Side-chain swaps in a nanobody against a halobacterial ester cyclase

The target is an ester cyclase from Halobacteria.

Target sequence: MAQATPSKHKQVIERYLEAFNEQDVDALPELVTEDVLVQGLIGADGDVNGIEEYGEWWTETLSGIPDAHIELEDYFESGEKVAARWTFTGTQENDLFDIPATNRSFEITGLAIFRMEDEKIAEKRYQQDDLGMLQQLGIVEEH

Starting nanobody, numbered sequentially along the chain: DVQLQASGGGSVQAGGSLRLSCVASQNIYSLYSVGWYRQVPGSQRERVALIISGILIYAGSVEGRFTISRDNAKNSIYLQMNNLKPEDSAVYYCRAYGPEPYWGQGTQVTVSS

Predicted structure:
């Protein structure tokens, strides 16, 4: 009983990343709010609103990149806000967002600010090297 | 179902310009990608231009001459085609994806000489 326990926010964020890495879309209802707002996702040209749309994005992404993996690099929290930085890796083995399978791998970095609400993710604002991902997949020429 | 209607095709001389428009029957805010494809009889449709996450992707044969854009408020996708060549002659189709594909009916572009 003397061992330190991660903060409740950190426990949710770690479980959320684990669920993505395990391709466990069915875990989303325990991790995000029903009206979750996500901004900045590759393949979305605007806000993703609500758990149903966000689950569809997970399904599309994990189908295209079956070995998708997010490794947490840095974590900070203050009040209900969390900032996290990660490395995202994978291989595009299937069609992804209307792009035919390339069978190429990528490694990019990203970060997000999360707003937590009642021990769930209510908002995620996302910046990731999406152009770098598309270049590594051979879809966009490097300059 | 989202219906896409492409228009703006026609006949022009080599070196000319055309602007294609594609209007969706419903809003297209949540779509993952939008693009233009073209097809010459006897060939598969080929991607000409694509927008994904604000990144513009062009076929090498049209880069520098064609410009894709979208206007979500007007449910519209555009292709500005400049310095047209005879090899650009084809039926042009707009396409939207997210997570279902939607195709427009084609509009013929014919570039003579």
């Amino acid at each position: 009983m003397a061992q330190a326990t991660p903060s409740k926010h950190k426990q949710v964020i770690e479980r959320y990343l684990e669920a993505f890495n395990e391709q466990d879309v069915d875990a989303l209802p325990e991790l995000v709010t029903e009206d979750v707002l996500v901004q900045g996702l590759i393949g979305a040209d605007g806000d993703v609103n609500g758990i149903e749309e966000y689950g569809e994005w997970w399904t599309e992404t994990l189908s295209g990149i079956p070995d998708a993996h997010i490794e947490l690099e840095d974590y900070f929290e203050s009040g209900e806000k969390v900032a996290a930085r990660w490395t995202f890796t994978g291989t595009q083995e299937n069609d992804l967002f209307d792009i035919p399978a390339t069978n190429r791998s990528f490694e990019i970095t990203g970060l997000a600010i999360f707003r937590m609400e009642d021990e769930k993710i209510a908002e995620k604002r996302y910046q990731q090297d999406d152009l770098g991902m598309l270049q590594q997949l051979g879809i966009v020429e490097e300059h | 179902d989202v219906q896409l209607q492409a228009s703006g095709g026609g006949s022009v001389q080599a070196g000319g310009s055309l602007r294609l428009s594609c209007v969706a029957s419903q809003n297209i805010y949540s779509l993952y990608s939008v693009g233009w494809y073209r097809q010459v009889p006897g060939s598969q449709r080929e991607r000409v231009a694509l927008i994904i996450s604000g990144i513009l992707i062009y076929a090498g044969s049209v880069e520098g001459r064609f410009t894709i854009s979208r206007d979500n408020a007007k449910n519209s996708i555009y292709l500005q085609m400049n310095n047209l060549k005879p090899e650009d002659s084809a039926v042009y189709y707009c396409r939207a994806y997210g997570p279902e594909p939607y195709w427009g009916q084609g509009t013929q572009v014919t570039v003579s000489s």

Nothing here was measured in an experiment; all structures and effects on binding are computational predictions.

For Y29R, in the binder's CDR1, predicted binding to the target was higher. Tyr29 had only grazed target Asp45 and Gly46, and the arginine made no steady contact in this model, so the contacts did not explain the gain. A positive charge may simply suit such an acidic target. This variant became the parent sequence.

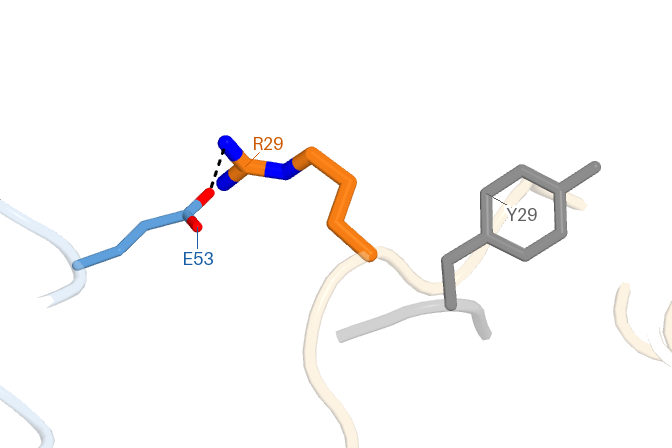
Y29R with target Glu53, showing the old side chain in gray, the new one in orange and the target in blue, as in all the close-ups. Dashes in these pictures mark polar contacts in a single prediction; the text goes by what most predictions agree on, which may be fewer bonds.

The swaps S33T and V34I in CDR1, with I57V in CDR2, were predicted to stabilize the complex. Binder Ser33 had brushed target Phe97 and Asp98, whereas threonine, with its extra methyl group, packed against Phe97. Position 34 made no steady contact either way. The shorter Val57 kept target Ile139 but lost Val140. Better packing on Phe97 was a plausible cause, though no swap was tested alone. All three joined the parent sequence.

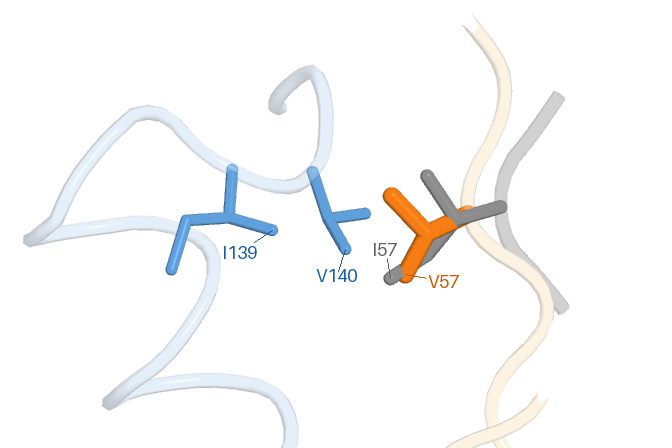
I57V with target Ile139 and Val140.

Carrying R95V and Y97Q in CDR3, the modelled complex appeared far less stable than that of the parent sequence. Binder Arg95 had formed a salt bridge with target Asp98. Binder Tyr97 had hydrogen-bonded to target Glu60 while packing against Glu60, Phe97 and Asp98. The variant could not be placed reliably on the target, perhaps because it lacked both the charge and the aromatic ring. Neither swap was kept.

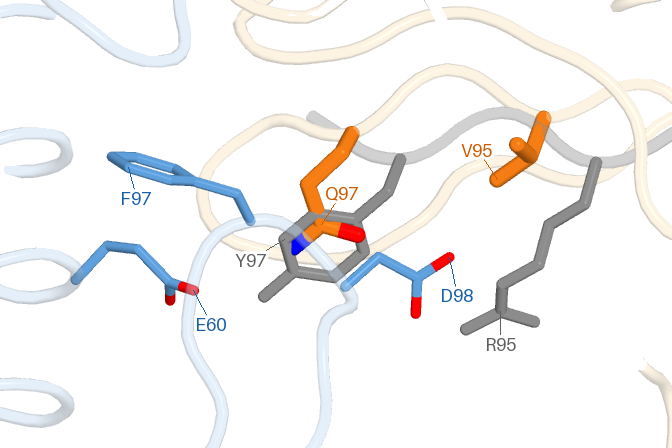
Y97Q and R95V with target Glu60, Phe97 and Asp98.

As a result of I52L in CDR2 and R95A in CDR3, predicted affinity decreased sharply. Alanine gave up the salt bridge to target Asp98. Binder Ile52 had rested on target Gly43 and Phe97; leucine, which branches farther from the backbone, met Phe97 and Leu134 instead. Binder Tyr32 also lost its packing on target Gly43, Glu60 and Phe97. New salt bridges from binder Arg29 to target Glu53 and Glu56, and a backbone hydrogen bond from binder Ser30 to target Asp45, apparently could not compensate. The parent sequence stood.

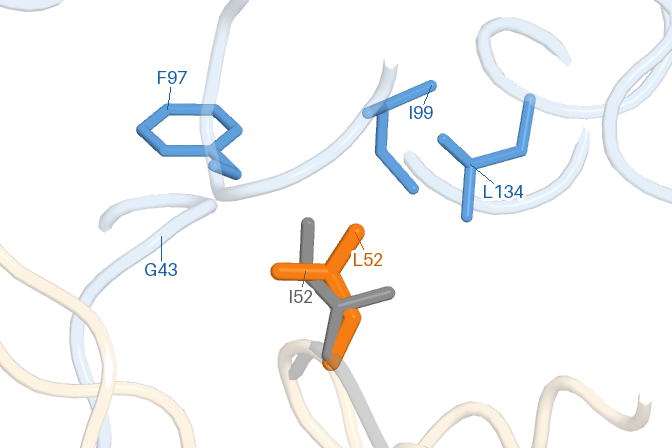
I52L with target Gly43, Phe97, Ile99 and Leu134.

R29S in CDR1 and L56V in CDR2 were predicted to render the binder less potent at binding the target. In the model of the current parent sequence, Arg29 formed a salt bridge with target Asp45 and a backbone hydrogen bond with Gly46. Serine kept only the backbone bond, which needs no particular side chain. Binder Leu56 had merely skimmed target Val140, and valine made no steady contact. The lost charge seemed the likelier cause, and both swaps were dropped.

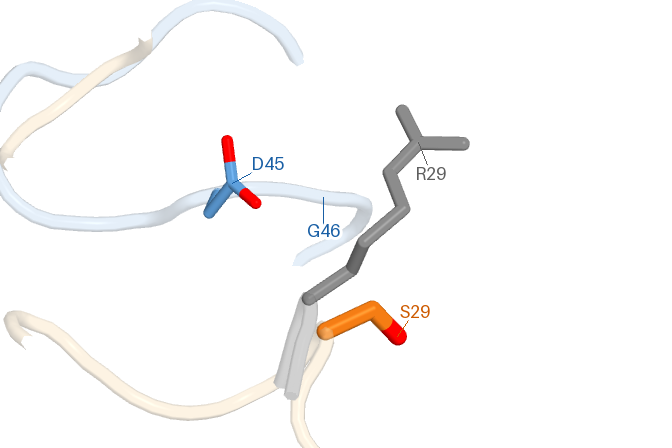
R29S with target Asp45 and Gly46.

Honestly, the P99R variant, altered in CDR3, looked like a large step backward in the predictions. Binder Pro99 had lightly touched target Glu56 and Glu60. Arginine packed against Glu56 and formed a salt bridge with it, but binder Tyr32 lost its packing on Glu60. Proline restricts the backbone and may have held the loop in a useful shape, worth more than a new charge pair. Pro99 stayed.

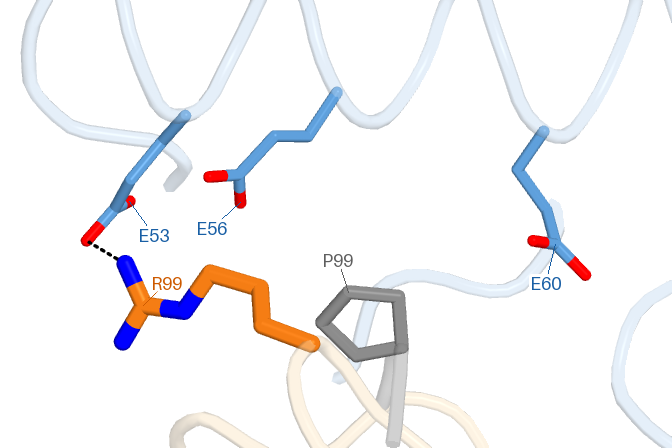
P99R with target Glu53, Glu56 and Glu60.

For Y32Q in CDR1, predicted binding was much lower. Binder Tyr32 had lain against target Gly43, Glu60 and Phe97, bridging two loops and a helix. With glutamine, no trustworthy binding arrangement emerged. Because this swap came alone, it pointed directly to the value of tyrosine, whose broad ring a flexible amide probably could not replace. The swap was discarded.

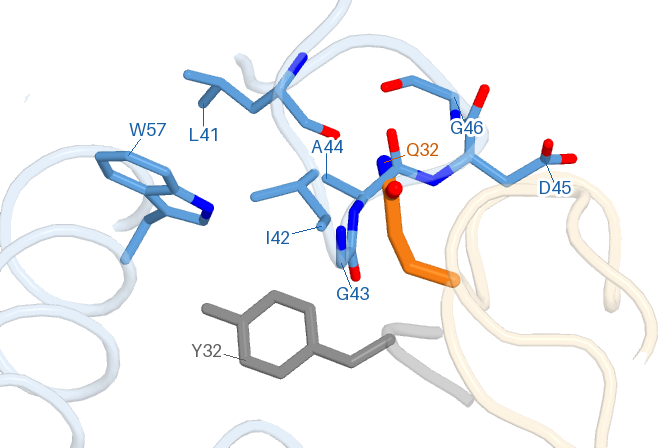
Y32Q laid onto the earlier design's pose, with target Leu41 through Gly46 and Trp57.

The combination of R29K in CDR1 with R95T and Y97I in CDR3 was predicted to destabilize the complex severely. It replaced the binder arginines that paired with target Asp45 and Asp98, and the tyrosine that bonded to target Glu60. The model settled on no dependable placement. Lysine preserves a positive charge, so the CDR3 swaps were the stronger suspects, but the effects could not be separated. None was retained.

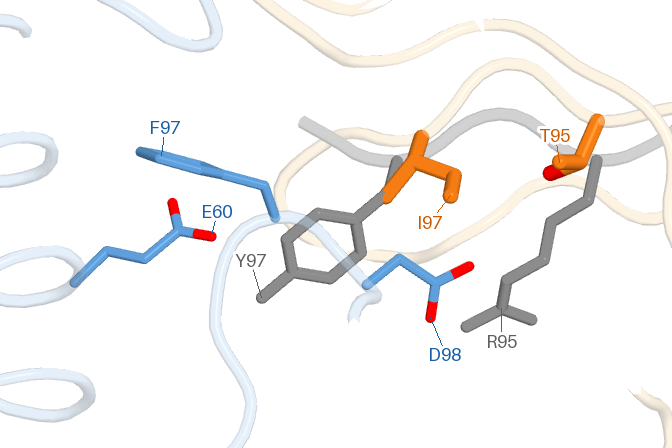
Y97I and R95T with target Glu60, Phe97 and Asp98.

Carrying L31F in CDR1 and G98R in CDR3, the modelled complex appeared more stable than that of the parent sequence. Binder Leu31 had grazed target Gly43 and Asp45, and phenylalanine grazed only Gly43. Neither glycine nor arginine at binder position 98 made steady contact. Nearby, however, binder Thr33 gained a hydrogen bond to the backbone of target Phe97. The benefit may have been indirect, through loop shape or added positive charge. Both swaps entered the parent sequence.

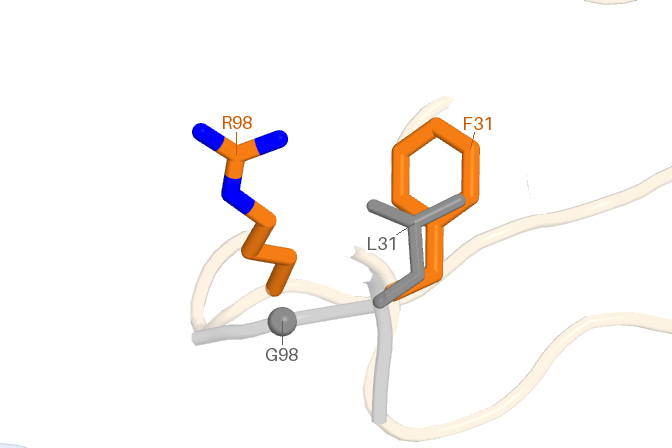
L31F and G98R, with no target residue close enough to be drawn.

As a result of I52F in CDR2, predicted affinity decreased steeply. In the updated parent sequence, Ile52 packed against target Ile42, Gly43 and Phe97. Phenylalanine kept these and also reached Ile99 and Leu134, while binder Tyr32 and Pro99 gained contacts with target Glu56. Yet binder Thr33 lost both its hydrogen bond and its packing with target Phe97. The bulky ring probably pushed the neighboring fit out of place, a reminder that touching more of a target need not help. Ile52 stayed.

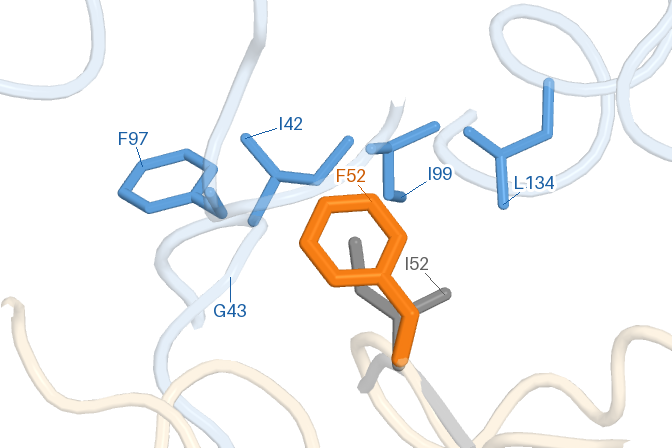
I52F with target Ile42, Gly43, Phe97, Ile99 and Leu134.

I52V and L56Y in CDR2, with Y97W in CDR3, were expected from the model to render the binder far less potent. Valine shortened the side chain resting on target Ile42, Gly43 and Phe97, and Tyr56 added bulk near target Val140. Tryptophan kept an aromatic ring at binder position 97 but lacked the hydroxyl suited to target Glu60. No convincing complex was obtained, so the cause remained open. The parent sequence was unchanged.

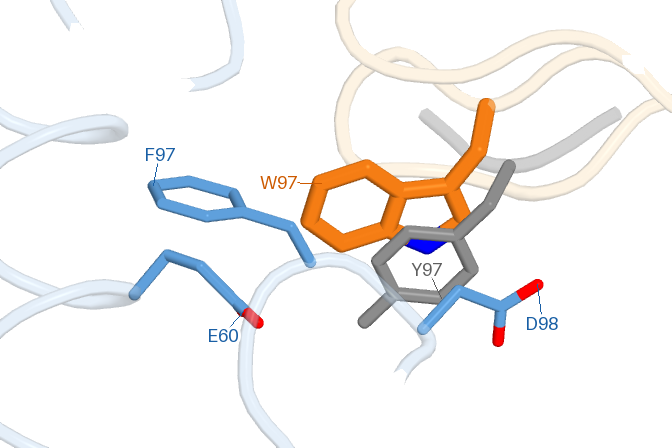
Y97W with target Glu60, Phe97 and Asp98.

The variant with I52L, S53N and I55L, all in CDR2, honestly looked like a major step backward in predicted binding. Leu52 again favored target Phe97 and Leu134, leaving Ile42 and Gly43. Asn53 kept serine's hydrogen bond to the target Gly43 backbone, added one to Asp130 and packed on Ile42. Ile55 had covered target Asp130, Leu131 and Leu134, but leucine held only Leu131. Binder Tyr37 and Leu50 picked up target Asp98 and Ile99, respectively, while binder Pro99 lost Glu60. The shape of the isoleucines may have mattered more than the new contacts. These swaps were set aside.

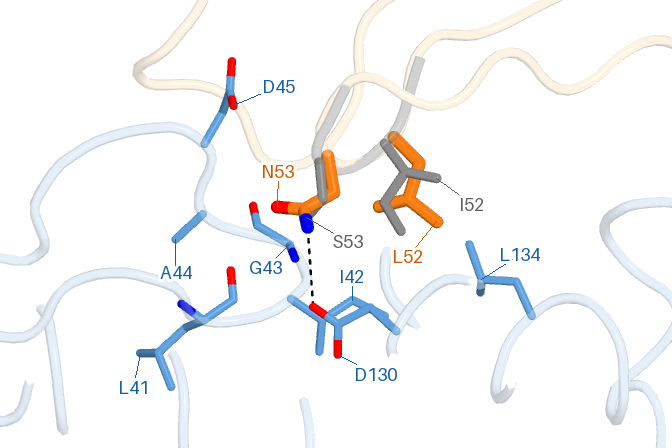
S53N and I52L with target Leu41 through Asp45, Asp130 and Leu134.

For Y97R in CDR3, predicted binding was far lower. Arginine formed salt bridges with target Glu60 and Asp98 but lost the tyrosine's packing, including that on target Phe97. Binder Thr33 traded its bond to the Phe97 backbone for one to Asp98, and binder Pro99 left Glu60. Binder Arg29 and Tyr32 gained contacts with target Gly46 and Ala44, respectively. Even between acidic residues, a flat ring with a hydrogen-bonding tip seemed to fit better than a charge. Tyr97 stayed.

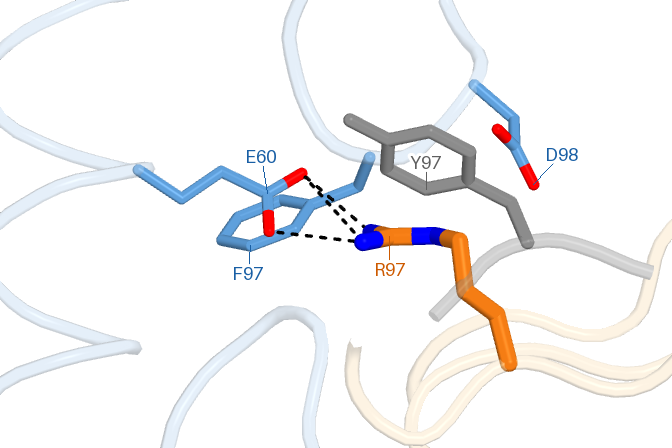
Y97R with target Glu60, Phe97 and Asp98.

Y32H in CDR1 and Y97P in CDR3 were predicted to destabilize the complex greatly. Both binder tyrosines had packed against target Glu60 and Phe97, and without them the binder found no reliable position. Histidine offers a smaller, more polar ring, and proline has neither an aromatic face nor a hydroxyl, so either could have contributed. Neither was carried forward.

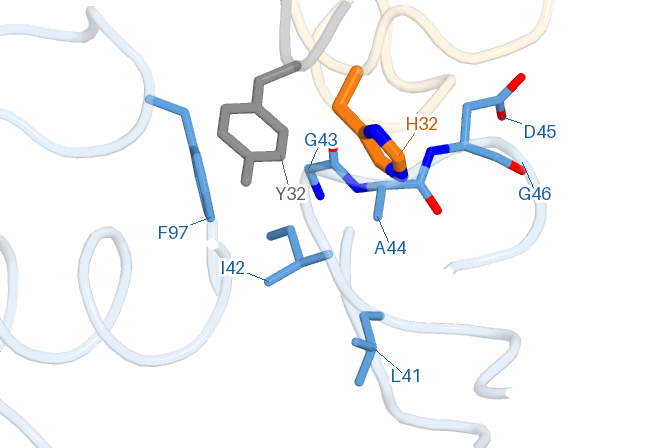
Y32H laid onto the earlier design's pose, with target Leu41 through Gly46 and Phe97.

Carrying R29K, F31S and T33A in CDR1, the modelled complex appeared much less stable than that of the parent sequence. Arg29 had held target Asp45 through a salt bridge and a hydrogen bond to its backbone, whereas lysine only brushed Asp45 and Gly46. Ser31, like phenylalanine, barely met the target. Ala33 lost threonine's hydrogen bond and packing with target Phe97, and binder Ile52 slipped off Gly43. Binder Tyr37, Ser53 and Arg70 gained contacts, but these apparently did not offset the loosened CDR1. The swaps were not kept.

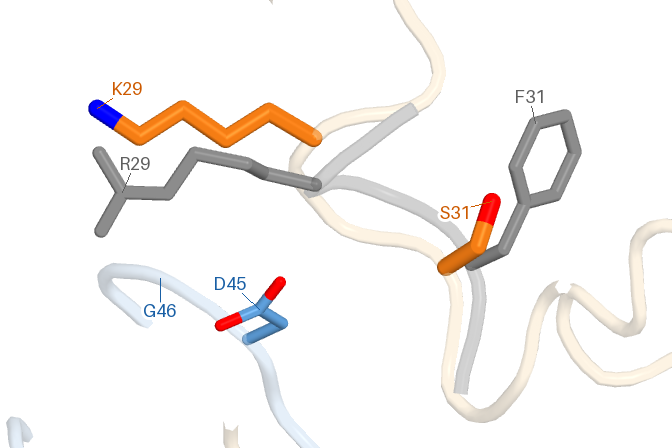
R29K and F31S with target Asp45 and Gly46.

The best design overall carried Y29R, L31F, S33T, V34I, I57V and G98R. Its predicted binding was far better than that of the starting nanobody, and its interface was modelled with confidence.

Final sequence: DVQLQASGGGSVQAGGSLRLSCVASQNIRSFYTIGWYRQVPGSQRERVALIISGILVYAGSVEGRFTISRDNAKNSIYLQMNNLKPEDSAVYYCRAYRPEPYWGQGTQVTVSS

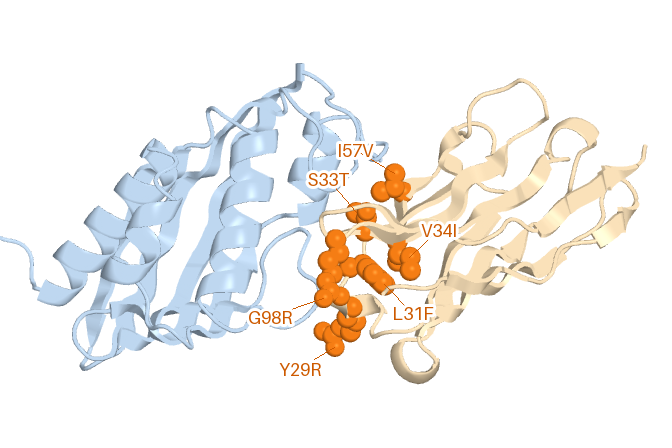
The whole final complex, with the target in pale blue, the binder in pale orange and the side chains that differ from the start as orange spheres.

For this target, the predictions favor a close fit around its Phe97, Gly43 and Glu60. On the binder, that means tyrosines at 32 and 97, isoleucine at 52 and proline at 99, each supported by a single swap that fared much worse. They also favor threonine at 33, which can both pack on target Phe97 and bond to its backbone. Binder Ser53 bonds to the target Gly43 backbone, while hydrophobic Ile55 and Val57 cover target Leu131, Leu134 and Ile139, though these positions were changed only in combinations.

Around that core, the predictions favor binder arginines facing target aspartates: Arg29 and the unvaried framework Arg70 at Asp45, and Arg95 at Asp98. Every variant lacking Arg95 fared much worse, although each carried other swaps too. The models argue against adding bulk at binder position 52, replacing either tyrosine, or giving up Tyr97 or Pro99 to gain a salt bridge.